# Tuning a nanobody against excinuclease ABC subunit A

A phenylalanine stands out on this patch of bacterial excinuclease ABC subunit A, offering a binder both an aromatic ring and a backbone to hydrogen-bond with. Beside it, a helical surface mixes nonpolar and charged side chains.

Target sequence: MIRSFRCRDTQALFSGKPVRRFGSIARVAFRKLSLRKLAILDAAAGLNDLQIPPGNRLEPLRGDRHGQHSIRINDQFRLCFHWTEAGPEDVEIVDYH

Starting nanobody: QVQLVESGGGSVQAGGSLRLSCAASGNIDNIQIMGWFRQAPGKEREGVAALIIVIGKKYYADSVKGRFTVSLDNAKNTVYLQMNSLKPEDTALYYCAARLGLQSSGLLGPETYDYWGQGTQVTVSA

Predicted starting complex, target first:
Amino acid sequence: MIRSFRCRDTQALFSGKPVRRFGSIARVAFRKLSLRKLAILDAAAGLNDLQIPPGNRLEPLRGDRHGQHSIRINDQFRLCFHWTEAGPEDVEIVDYH
Amino acid sequence: QVQLVESGGGSVQAGGSLRLSCAASGNIDNIQIMGWFRQAPGKEREGVAALIIVIGKKYYADSVKGRFTVSLDNAKNTVYLQMNSLKPEDTALYYCAARLGLQSSGLLGPETYDYWGQGTQVTVSA
């Protein structure tokens, strides 16, 4: 179960609130895919659960995000988080170009 | 705004089956969770089943596990509750409910749901 969010837009999306950044037609598909990945993250019992499906491309992060992990939303965006024993924290949609 | 309309209630003998339907209409694209609740006379409303739509994950109250099944028909925007092996204690007014948020805590708690139907009566005789 997700414990916290790093960004207000990601938290609003997860809570079912309007998010203007994701409201365009081109972003409707992105919104749906982001909600699917958030639901998978929220439902995960352990970090290893996120290796399935393999399209998640679960990765440990480096540099400024050392200690974090990510799962893929699409070719441009990832869902970043700290994994803890209580669940994922500091959850954020991040542009990874 | 979301409208929810339940149907399929009725009277049945113990051991029988019923299938409840909940048709959703209006601005339904933002619904993330559907729930089924029930309220017997003189009792509080209690959660029976819930479905996280986007991942198809289902939750049940202990009292109905193995007997009840929640499902979704996306083409008809309709959620079903298949109720098998019915008991007299299943007698209640059954409600469909919808929630906009994905948070999986409180799935069987009525206070977390945003929209409600008017209910359909289920009566199970001994």
């Amino acid at each position: 179960m997700i414990r916290s969010f790093r960004c207000r837009d990601t938290q609003a999306l997860f809570s079912g609130k309007p998010v203007r950044r994701f409201g365009s037609i081109a972003r409707v598909a992105f919104r749906k895919l982001s909600l699917r990945k958030l639901a998978i993250l929220d439902a995960a019992a352990g970090l290893n659960d996120l290796q399935i499906p393999p399209g998640n491309r679960l990765e440990p992060l480096r540099g400024d995000r050392h200690g974090q992990h990510s799962i893929r939303i699409n070719d441009q965006f990832r869902l970043c988080f700290h994994w803890t024993e209580a669940g994922p924290e500091d959850v954020e949609i991040v542009d990874y170009h | 705004q979301v409208q929810l309309v339940e149907s399929g209630g009725g009277s049945v003998q113990a051991g029988g089956s019923l299938r409840l339907s909940c048709a959703a209409s209006g601005n339904i694209d933002n619904i993330q969770i559907m729930g089924w609740f029930r309220q017997a006379p003189g009792k509080e409303r209690e959660g029976v089943a819930a479905l996280i739509i986007v991942i198809g994950k289902k939750y049940y109250a202990d009292s109905v596990k193995g007997r009840f099944t929640v499902s979704l028909d996306n083409a008809k925007n309709t959620v079903y509750l298949q109720m098998n092996s019915l008991k007299p204690e299943d007698t209640a007014l059954y409600y469909c409910a919808a929630r906009l948020g994905l948070q999986s805590s409180g799935l069987l708690g009525p206070e977390t749901y945003d929209y409600w139907g008017q209910g359909t009566q289920v009566t199970v005789s001994a």

All structures and binding effects here are computed, and none has been measured. Residues are numbered sequentially along each chain, without an antibody numbering scheme.

The phenylalanine is target F14, and the nanobody approaches the site with three loops, CDR1, CDR2 and CDR3. Each candidate makes two replacements in the parent sequence, meaning the best design so far. Replacements are always in the binder.

## 1. I55G + L102D

In CDR2, I55 rests on target A39. In CDR3, L102 lies against target F14, L35 and A39, and its backbone hydrogen-bonds to that of F14. True or false: this candidate is predicted to bind less tightly than the parent sequence.

Result: True, far less tightly, and no reliable binding arrangement emerges. Glycine removes a nonpolar side chain while aspartate brings charge to a greasy patch, so either could be responsible.

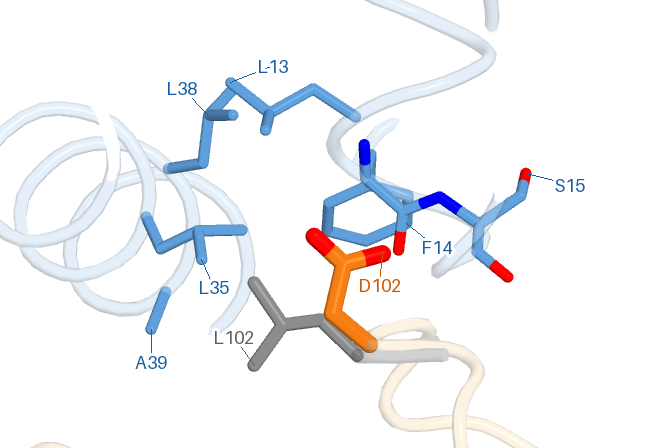
L102D laid onto the parent's pose near target F14, L35 and A39, with the old side chain gray, the new one orange and target residues blue. These views use one predicted model apiece and draw its polar contacts as dashes; the text goes by what most predictions agree on, which may be fewer bonds.

## 2. V54A + I55Y

Binder V54 leans on target R36 and makes a backbone hydrogen bond to it, while I55 covers target A39. What would you expect these CDR2 replacements to do to binding, if anything?

Result: Probably weaken it greatly. The candidate cannot be placed with confidence. Alanine may leave too little surface against R36, or tyrosine may be too bulky over A39.

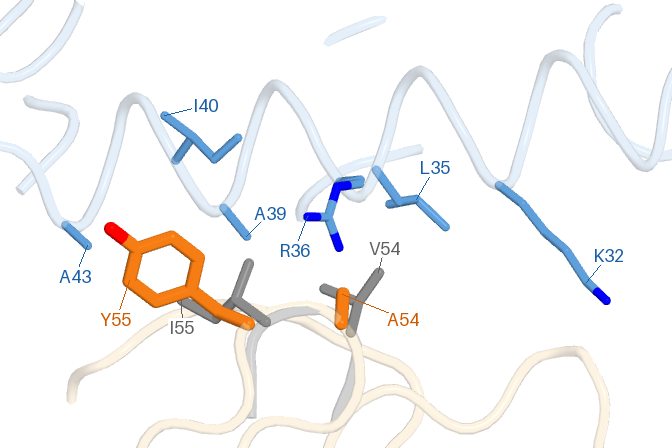
V54A + I55Y near target R36, A39 and I40.

## 3. V54T + G101A

V54 sits against target R36, and G101 in CDR3 only grazes target F14, S15 and G16. You need a binder at least as good as the parent sequence. Does this candidate clear that bar?

Result: Yes, it is predicted to surpass it, and both replacements are carried forward. T54, shaped much like valine but more polar, keeps the same contacts with R36. A101 now rests on S15. Its added methyl group may help, as may a hydroxyl near the arginine.

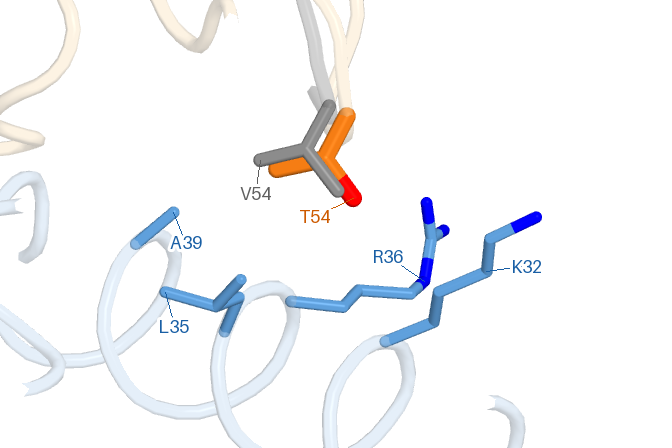
V54T beside target L35, R36 and A39.

## 4. N30K + S105G

N30 in CDR1 hydrogen-bonds to target R31, and S105 in CDR3 touches target M1. For binding, is this candidate an improvement or a regression?

Result: A predicted regression, so the parent sequence stays. K30 loses the hydrogen bond and only brushes R31, while G105 scarcely reaches M1. The loss plausibly reflects these thinner contacts, or repulsion between lysine and arginine.

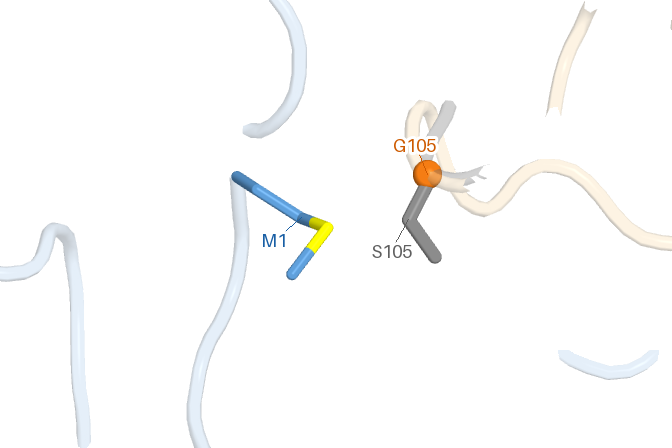
S105G beside target M1.

## 5. Q32R + S105V

Binder Q32, in CDR1, lies against target L35, and S105 against target M1. Suppose both replacements are introduced. What happens to binding?

Result: It probably weakens sharply. One replacement adds length and positive charge, and the other trades a small polar side chain for a branched nonpolar one. Without a trustworthy model of this complex, the cause stays open.

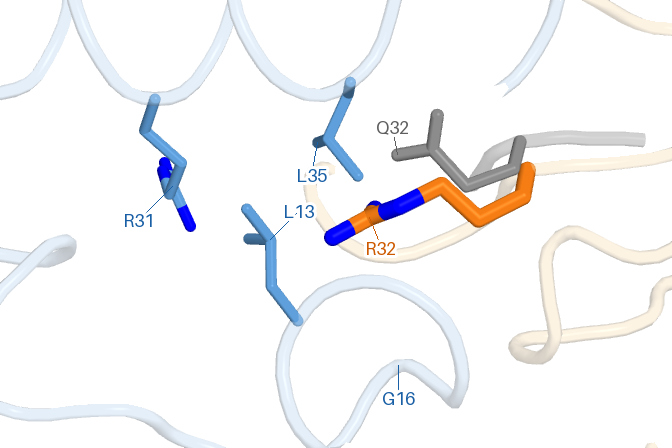
Q32R near target R31 and L35.

## 6. Q103G + L107I

In CDR3, Q103 rests on target F14, while L107 has no lasting contact with the target. Is this candidate worth pursuing for binding?

Result: Yes, it is predicted to bind better and becomes the parent sequence. G103 only skims target F14 and D42, and I107 still makes no steady contact, so these contacts do not explain the gain. Glycine may let the loop bend in a way that suits its neighbours.

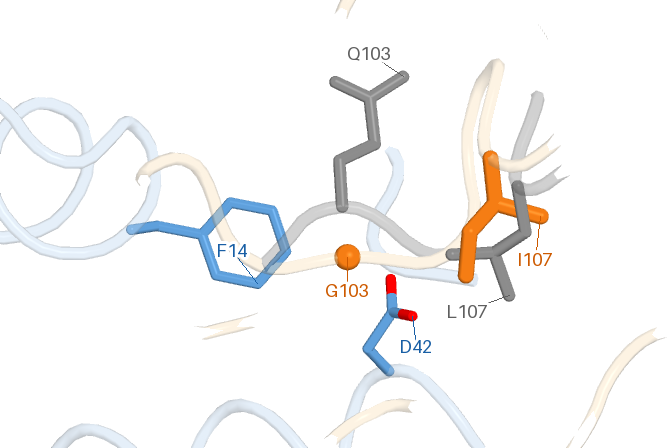
Q103G + L107I, with target F14 and D42.

## 7. T54V + G103Q

T54 touches target R36 and makes a backbone hydrogen bond to it, while G103 lightly meets target F14 and D42. True or false: restoring both starting residues lowers predicted binding.

Result: True, the candidate is expected to bind less tightly. Q103 regains its contact with F14, but V54 now touches R36 without the hydrogen bond. Since A101 and I107 are still present, at least one of T54 and G103 appears to be useful in its own right.

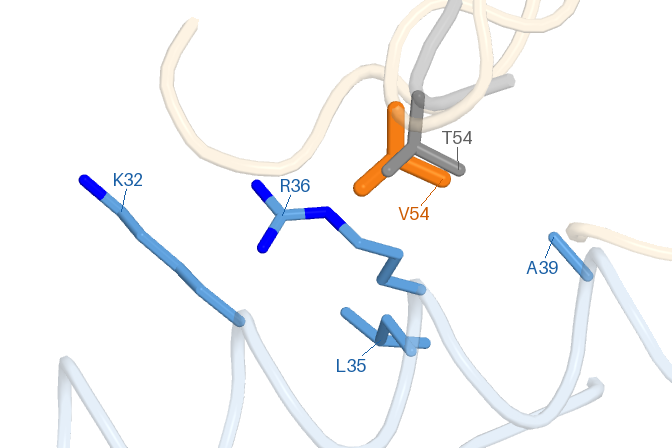
T54V beside target L35, R36 and A39.

## 8. I52Y + I55A

Both CDR2 isoleucines meet target A39, I52 faintly and I55 more fully. How would you expect binding to respond when one grows and the other shrinks?

Result: It probably weakens a great deal, despite several new contacts. Y52 reaches target A39 and hydrogen-bonds to D42, and A55 touches target A39 and I40. Binder K57 meets target A43, and G103 gains a backbone hydrogen bond to D42.

However, binder L102 loses target L35, and S104 loses a hydrogen bond to D42. The gains may come at the expense of more valuable CDR3 contacts.

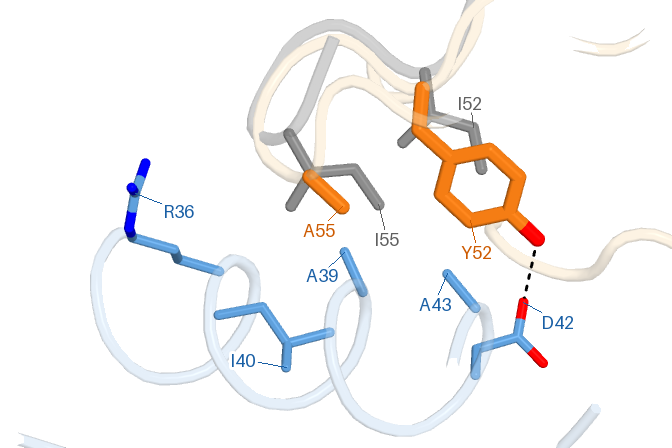
I52Y + I55A near target A39, I40 and D42.

## 9. L102P + S104G

In the parent sequence, L102 contacts target F14, L35, L38 and A39 and pairs its backbone with F14. S104 hydrogen-bonds to target D42 through backbone and side chain. Does this candidate at least match its parent?

Result: No, it is predicted to fall far short, with no dependable placement on the target. Proline lacks a backbone NH and restricts the loop, which could break the pairing with F14. Glycine also removes the hydroxyl that serves D42.

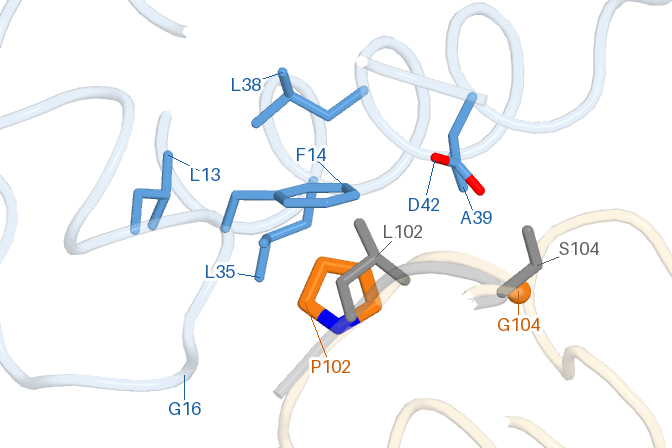
L102P + S104G near target F14, L35, A39 and D42.

## 10. I52L + G103R

I52 makes only glancing contact with target A39, as G103 does with target F14 and D42. Is this pair an improvement or a regression?

Result: A large predicted regression. L52 still just brushes A39, while R103 lies on F14 and hydrogen-bonds to the backbone of target I2. Those contacts do not account for the drop, though losing glycine's flexibility might.

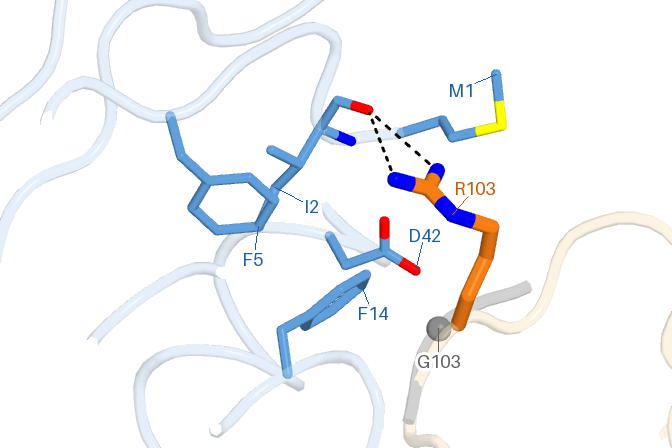
G103R near target I2, F14 and D42.

## 11. L102M + S104I

L102 occupies the nonpolar patch formed by target F14, L35, L38 and A39, and S104 hydrogen-bonds to target D42. Suppose both are replaced. What happens to binding?

Result: It likely improves, and this candidate becomes the parent sequence. M102 keeps the backbone bond to F14 and the contacts with F14, L35 and A39. I104 gives up serine's hydroxyl but retains the backbone bond to D42 and settles against target M1. That added nonpolar contact may explain the gain, perhaps helped by methionine's flexibility.

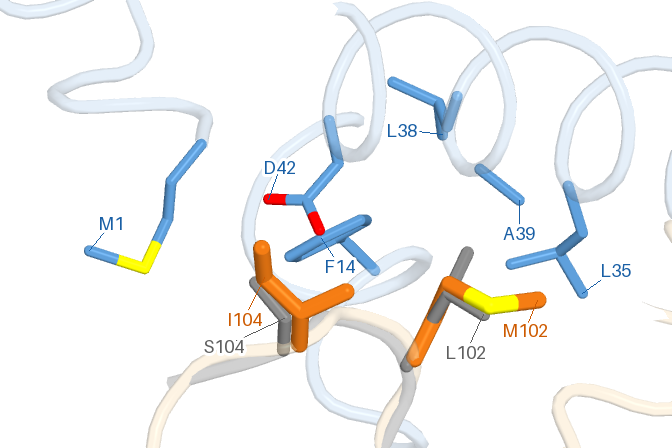
L102M + S104I among target M1, F14, L35 and D42.

## 12. I55F + L100P

I55 sits on target A39, and L100 in CDR3 scarcely meets target G16. Is this candidate worth taking further?

Result: No, its predicted binding is far worse. F55 spreads across target A39, I40 and A43, and P100 remains at the fringe of G16. Proline may distort CDR3, or the aromatic ring may fit poorly despite its wider reach.

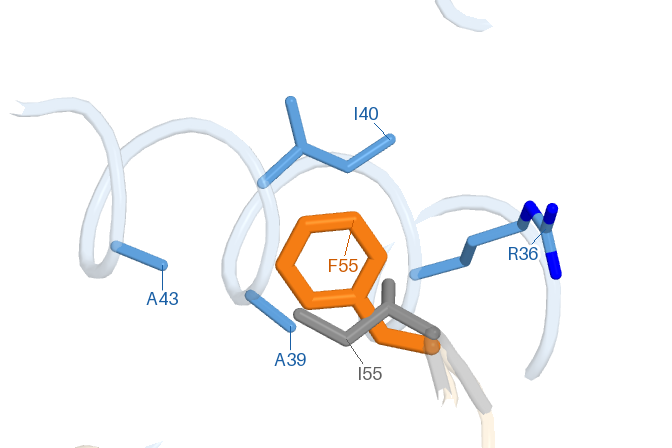
I55F against target A39, I40 and A43.

## 13. G103S + S105P

G103 grazes target F14 and D42, and S105 now only brushes target M1. True or false: this candidate is expected to bind less tightly than the parent sequence.

Result: True, by a wide margin, and the modelled complex is uncertain. Both replacements reduce backbone freedom around binder I104, so the loop may struggle to present it to the target.

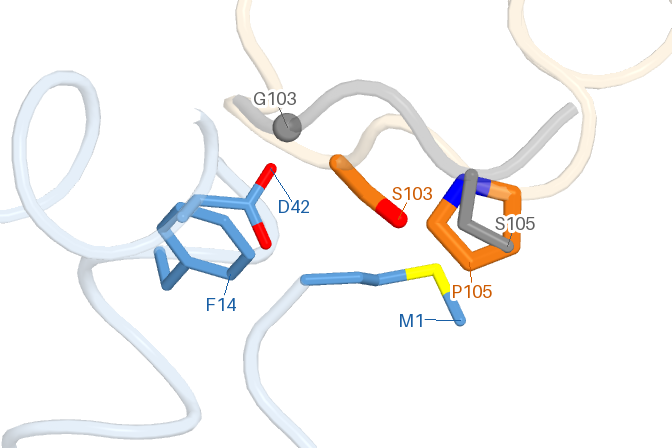
G103S + S105P near target M1, F14 and D42.

## 14. G103Q + I104R

G103 has little contact with target F14 and D42, while I104 touches target M1 and makes a backbone hydrogen bond to D42. What would you expect these replacements to do to binding?

Result: Probably weaken it greatly. Q103 rests on F14 and hydrogen-bonds to target S15. R104 touches M1, hydrogen-bonds to the backbone of D42 and forms a salt bridge with its side chain. These attractive contacts leave the loss unexplained, though they may fail to repay the cost of shedding water and replacing glycine.

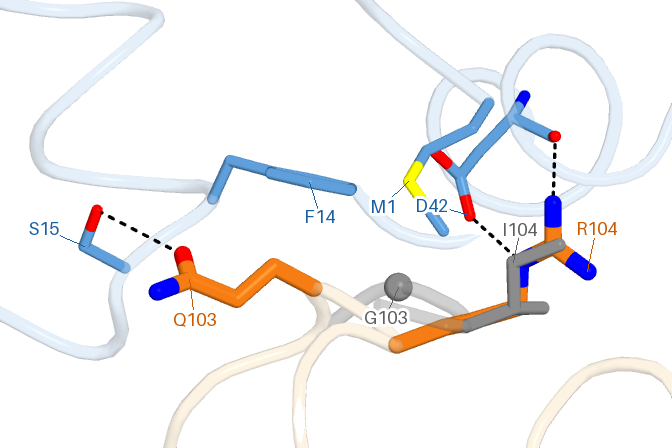
G103Q + I104R among target M1, F14, S15 and D42.

## 15. I52T + S105T

I52 and S105 make only faint contact with target A39 and M1, respectively. You need binding no worse than the parent's. Does threonine at both positions deliver it?

Result: No, the prediction falls far short and gives no convincing bound structure. Such faint contacts hardly explain so large a loss, so one or both original residues may support loop shape.

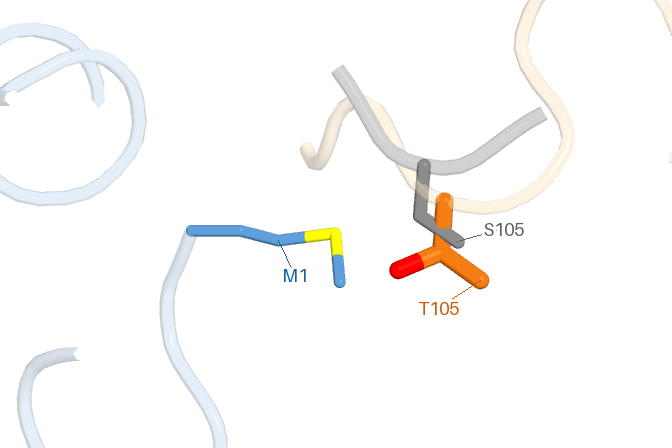
S105T beside target M1.

## 16. T54V + M102P

T54 engages target R36, while M102 covers target F14, L35 and A39 and bonds to the F14 backbone. Is this candidate a step forward or back?

Result: A large step back in predicted binding, with no settled position on the target. As in candidate 9, proline at 102 plausibly disrupts the backbone pairing, although neither candidate tests it alone.

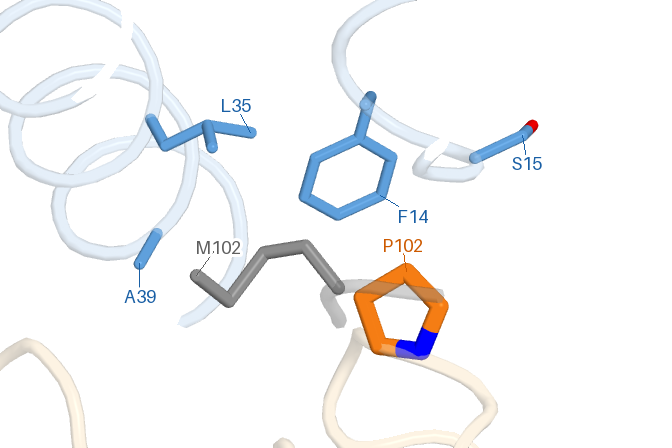
M102P near target F14, L35 and A39.

## 17. Q32E + M102V

Binder Q32 now only skims target L35, while M102 lies against target F14, L35 and A39. Suppose glutamate and valine take their places. What becomes of binding?

Result: It probably weakens substantially. E32 touches L35 and forms salt bridges with target R31 and K32, and binder D29 gains a backbone hydrogen bond to target K32. V102 keeps methionine's partners and backbone bond. The contacts offer no clear cause, but short, branched valine may fill the patch less well, and exposed salt bridges often contribute little.

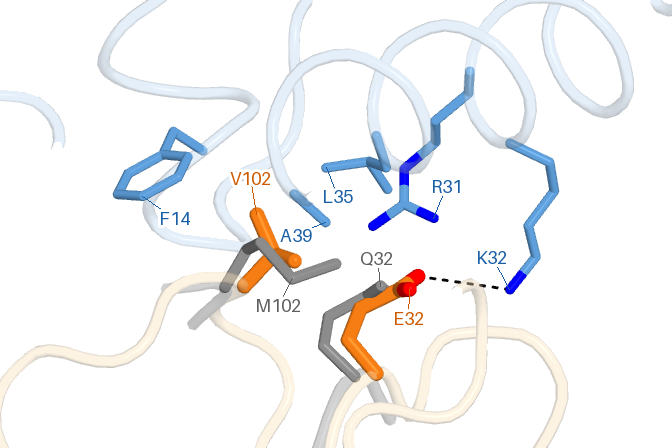
Q32E + M102V near target F14, R31, K32 and L35.

## 18. T54A + I55F

T54 rests on target R36 and makes a backbone hydrogen bond to it, and I55 covers target A39. Is this candidate worth pursuing?

Result: No, it is predicted to bind far worse, and its placement is unreliable. The outcome echoes candidate 2, suggesting that alanine at 54 together with an aromatic ring at 55 suits this helix poorly.

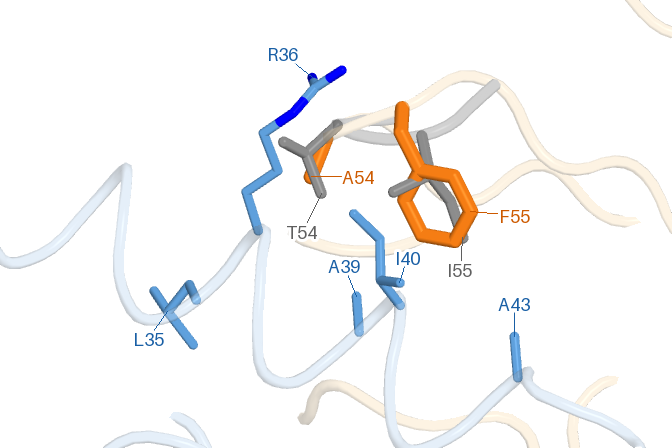
T54A + I55F near target R36, A39 and I40.

## The best design

Candidate 11 is the best overall, with far better predicted binding than the starting nanobody and a confidently modelled interface. It carries V54T + G101A + L102M + Q103G + S104I + L107I.

Final sequence: QVQLVESGGGSVQAGGSLRLSCAASGNIDNIQIMGWFRQAPGKEREGVAALIITIGKKYYADSVKGRFTVSLDNAKNTVYLQMNSLKPEDTALYYCAARLAMGISGILGPETYDYWGQGTQVTVSA

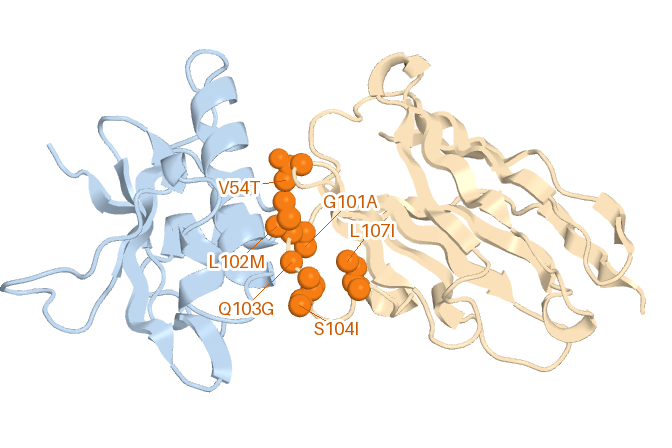
The whole final complex, with the target pale blue, the binder pale orange and side chains that differ from the start as orange spheres.

## What this target wants from a binder

The predictions favor a largely nonpolar interface secured by backbone hydrogen bonds. In CDR3, they favor methionine or leucine at 102, covering target F14, L35 and A39 while pairing with the F14 backbone. Around it, the best combination has a small alanine at 101 against target S15, flexible glycine at 103, and nonpolar isoleucine at 104, which touches target M1 and bonds to D42 through the backbone. In CDR2, they favor compact, branched side chains: threonine at 54 against target R36 and isoleucine at 55 over target A39.

Because replacements come in pairs, the warnings about individual residues are inferences. The predictions disfavor candidates with proline at 100, 102 or 105, aspartate or valine at 102, or a larger residue in place of G103. They also disfavor those with tiny or aromatic residues at 55, and every tested candidate that alters binder N30, Q32, I52 or S105. Extra hydrogen bonds and salt bridges are not, on their own, a sign of better predicted binding at this site.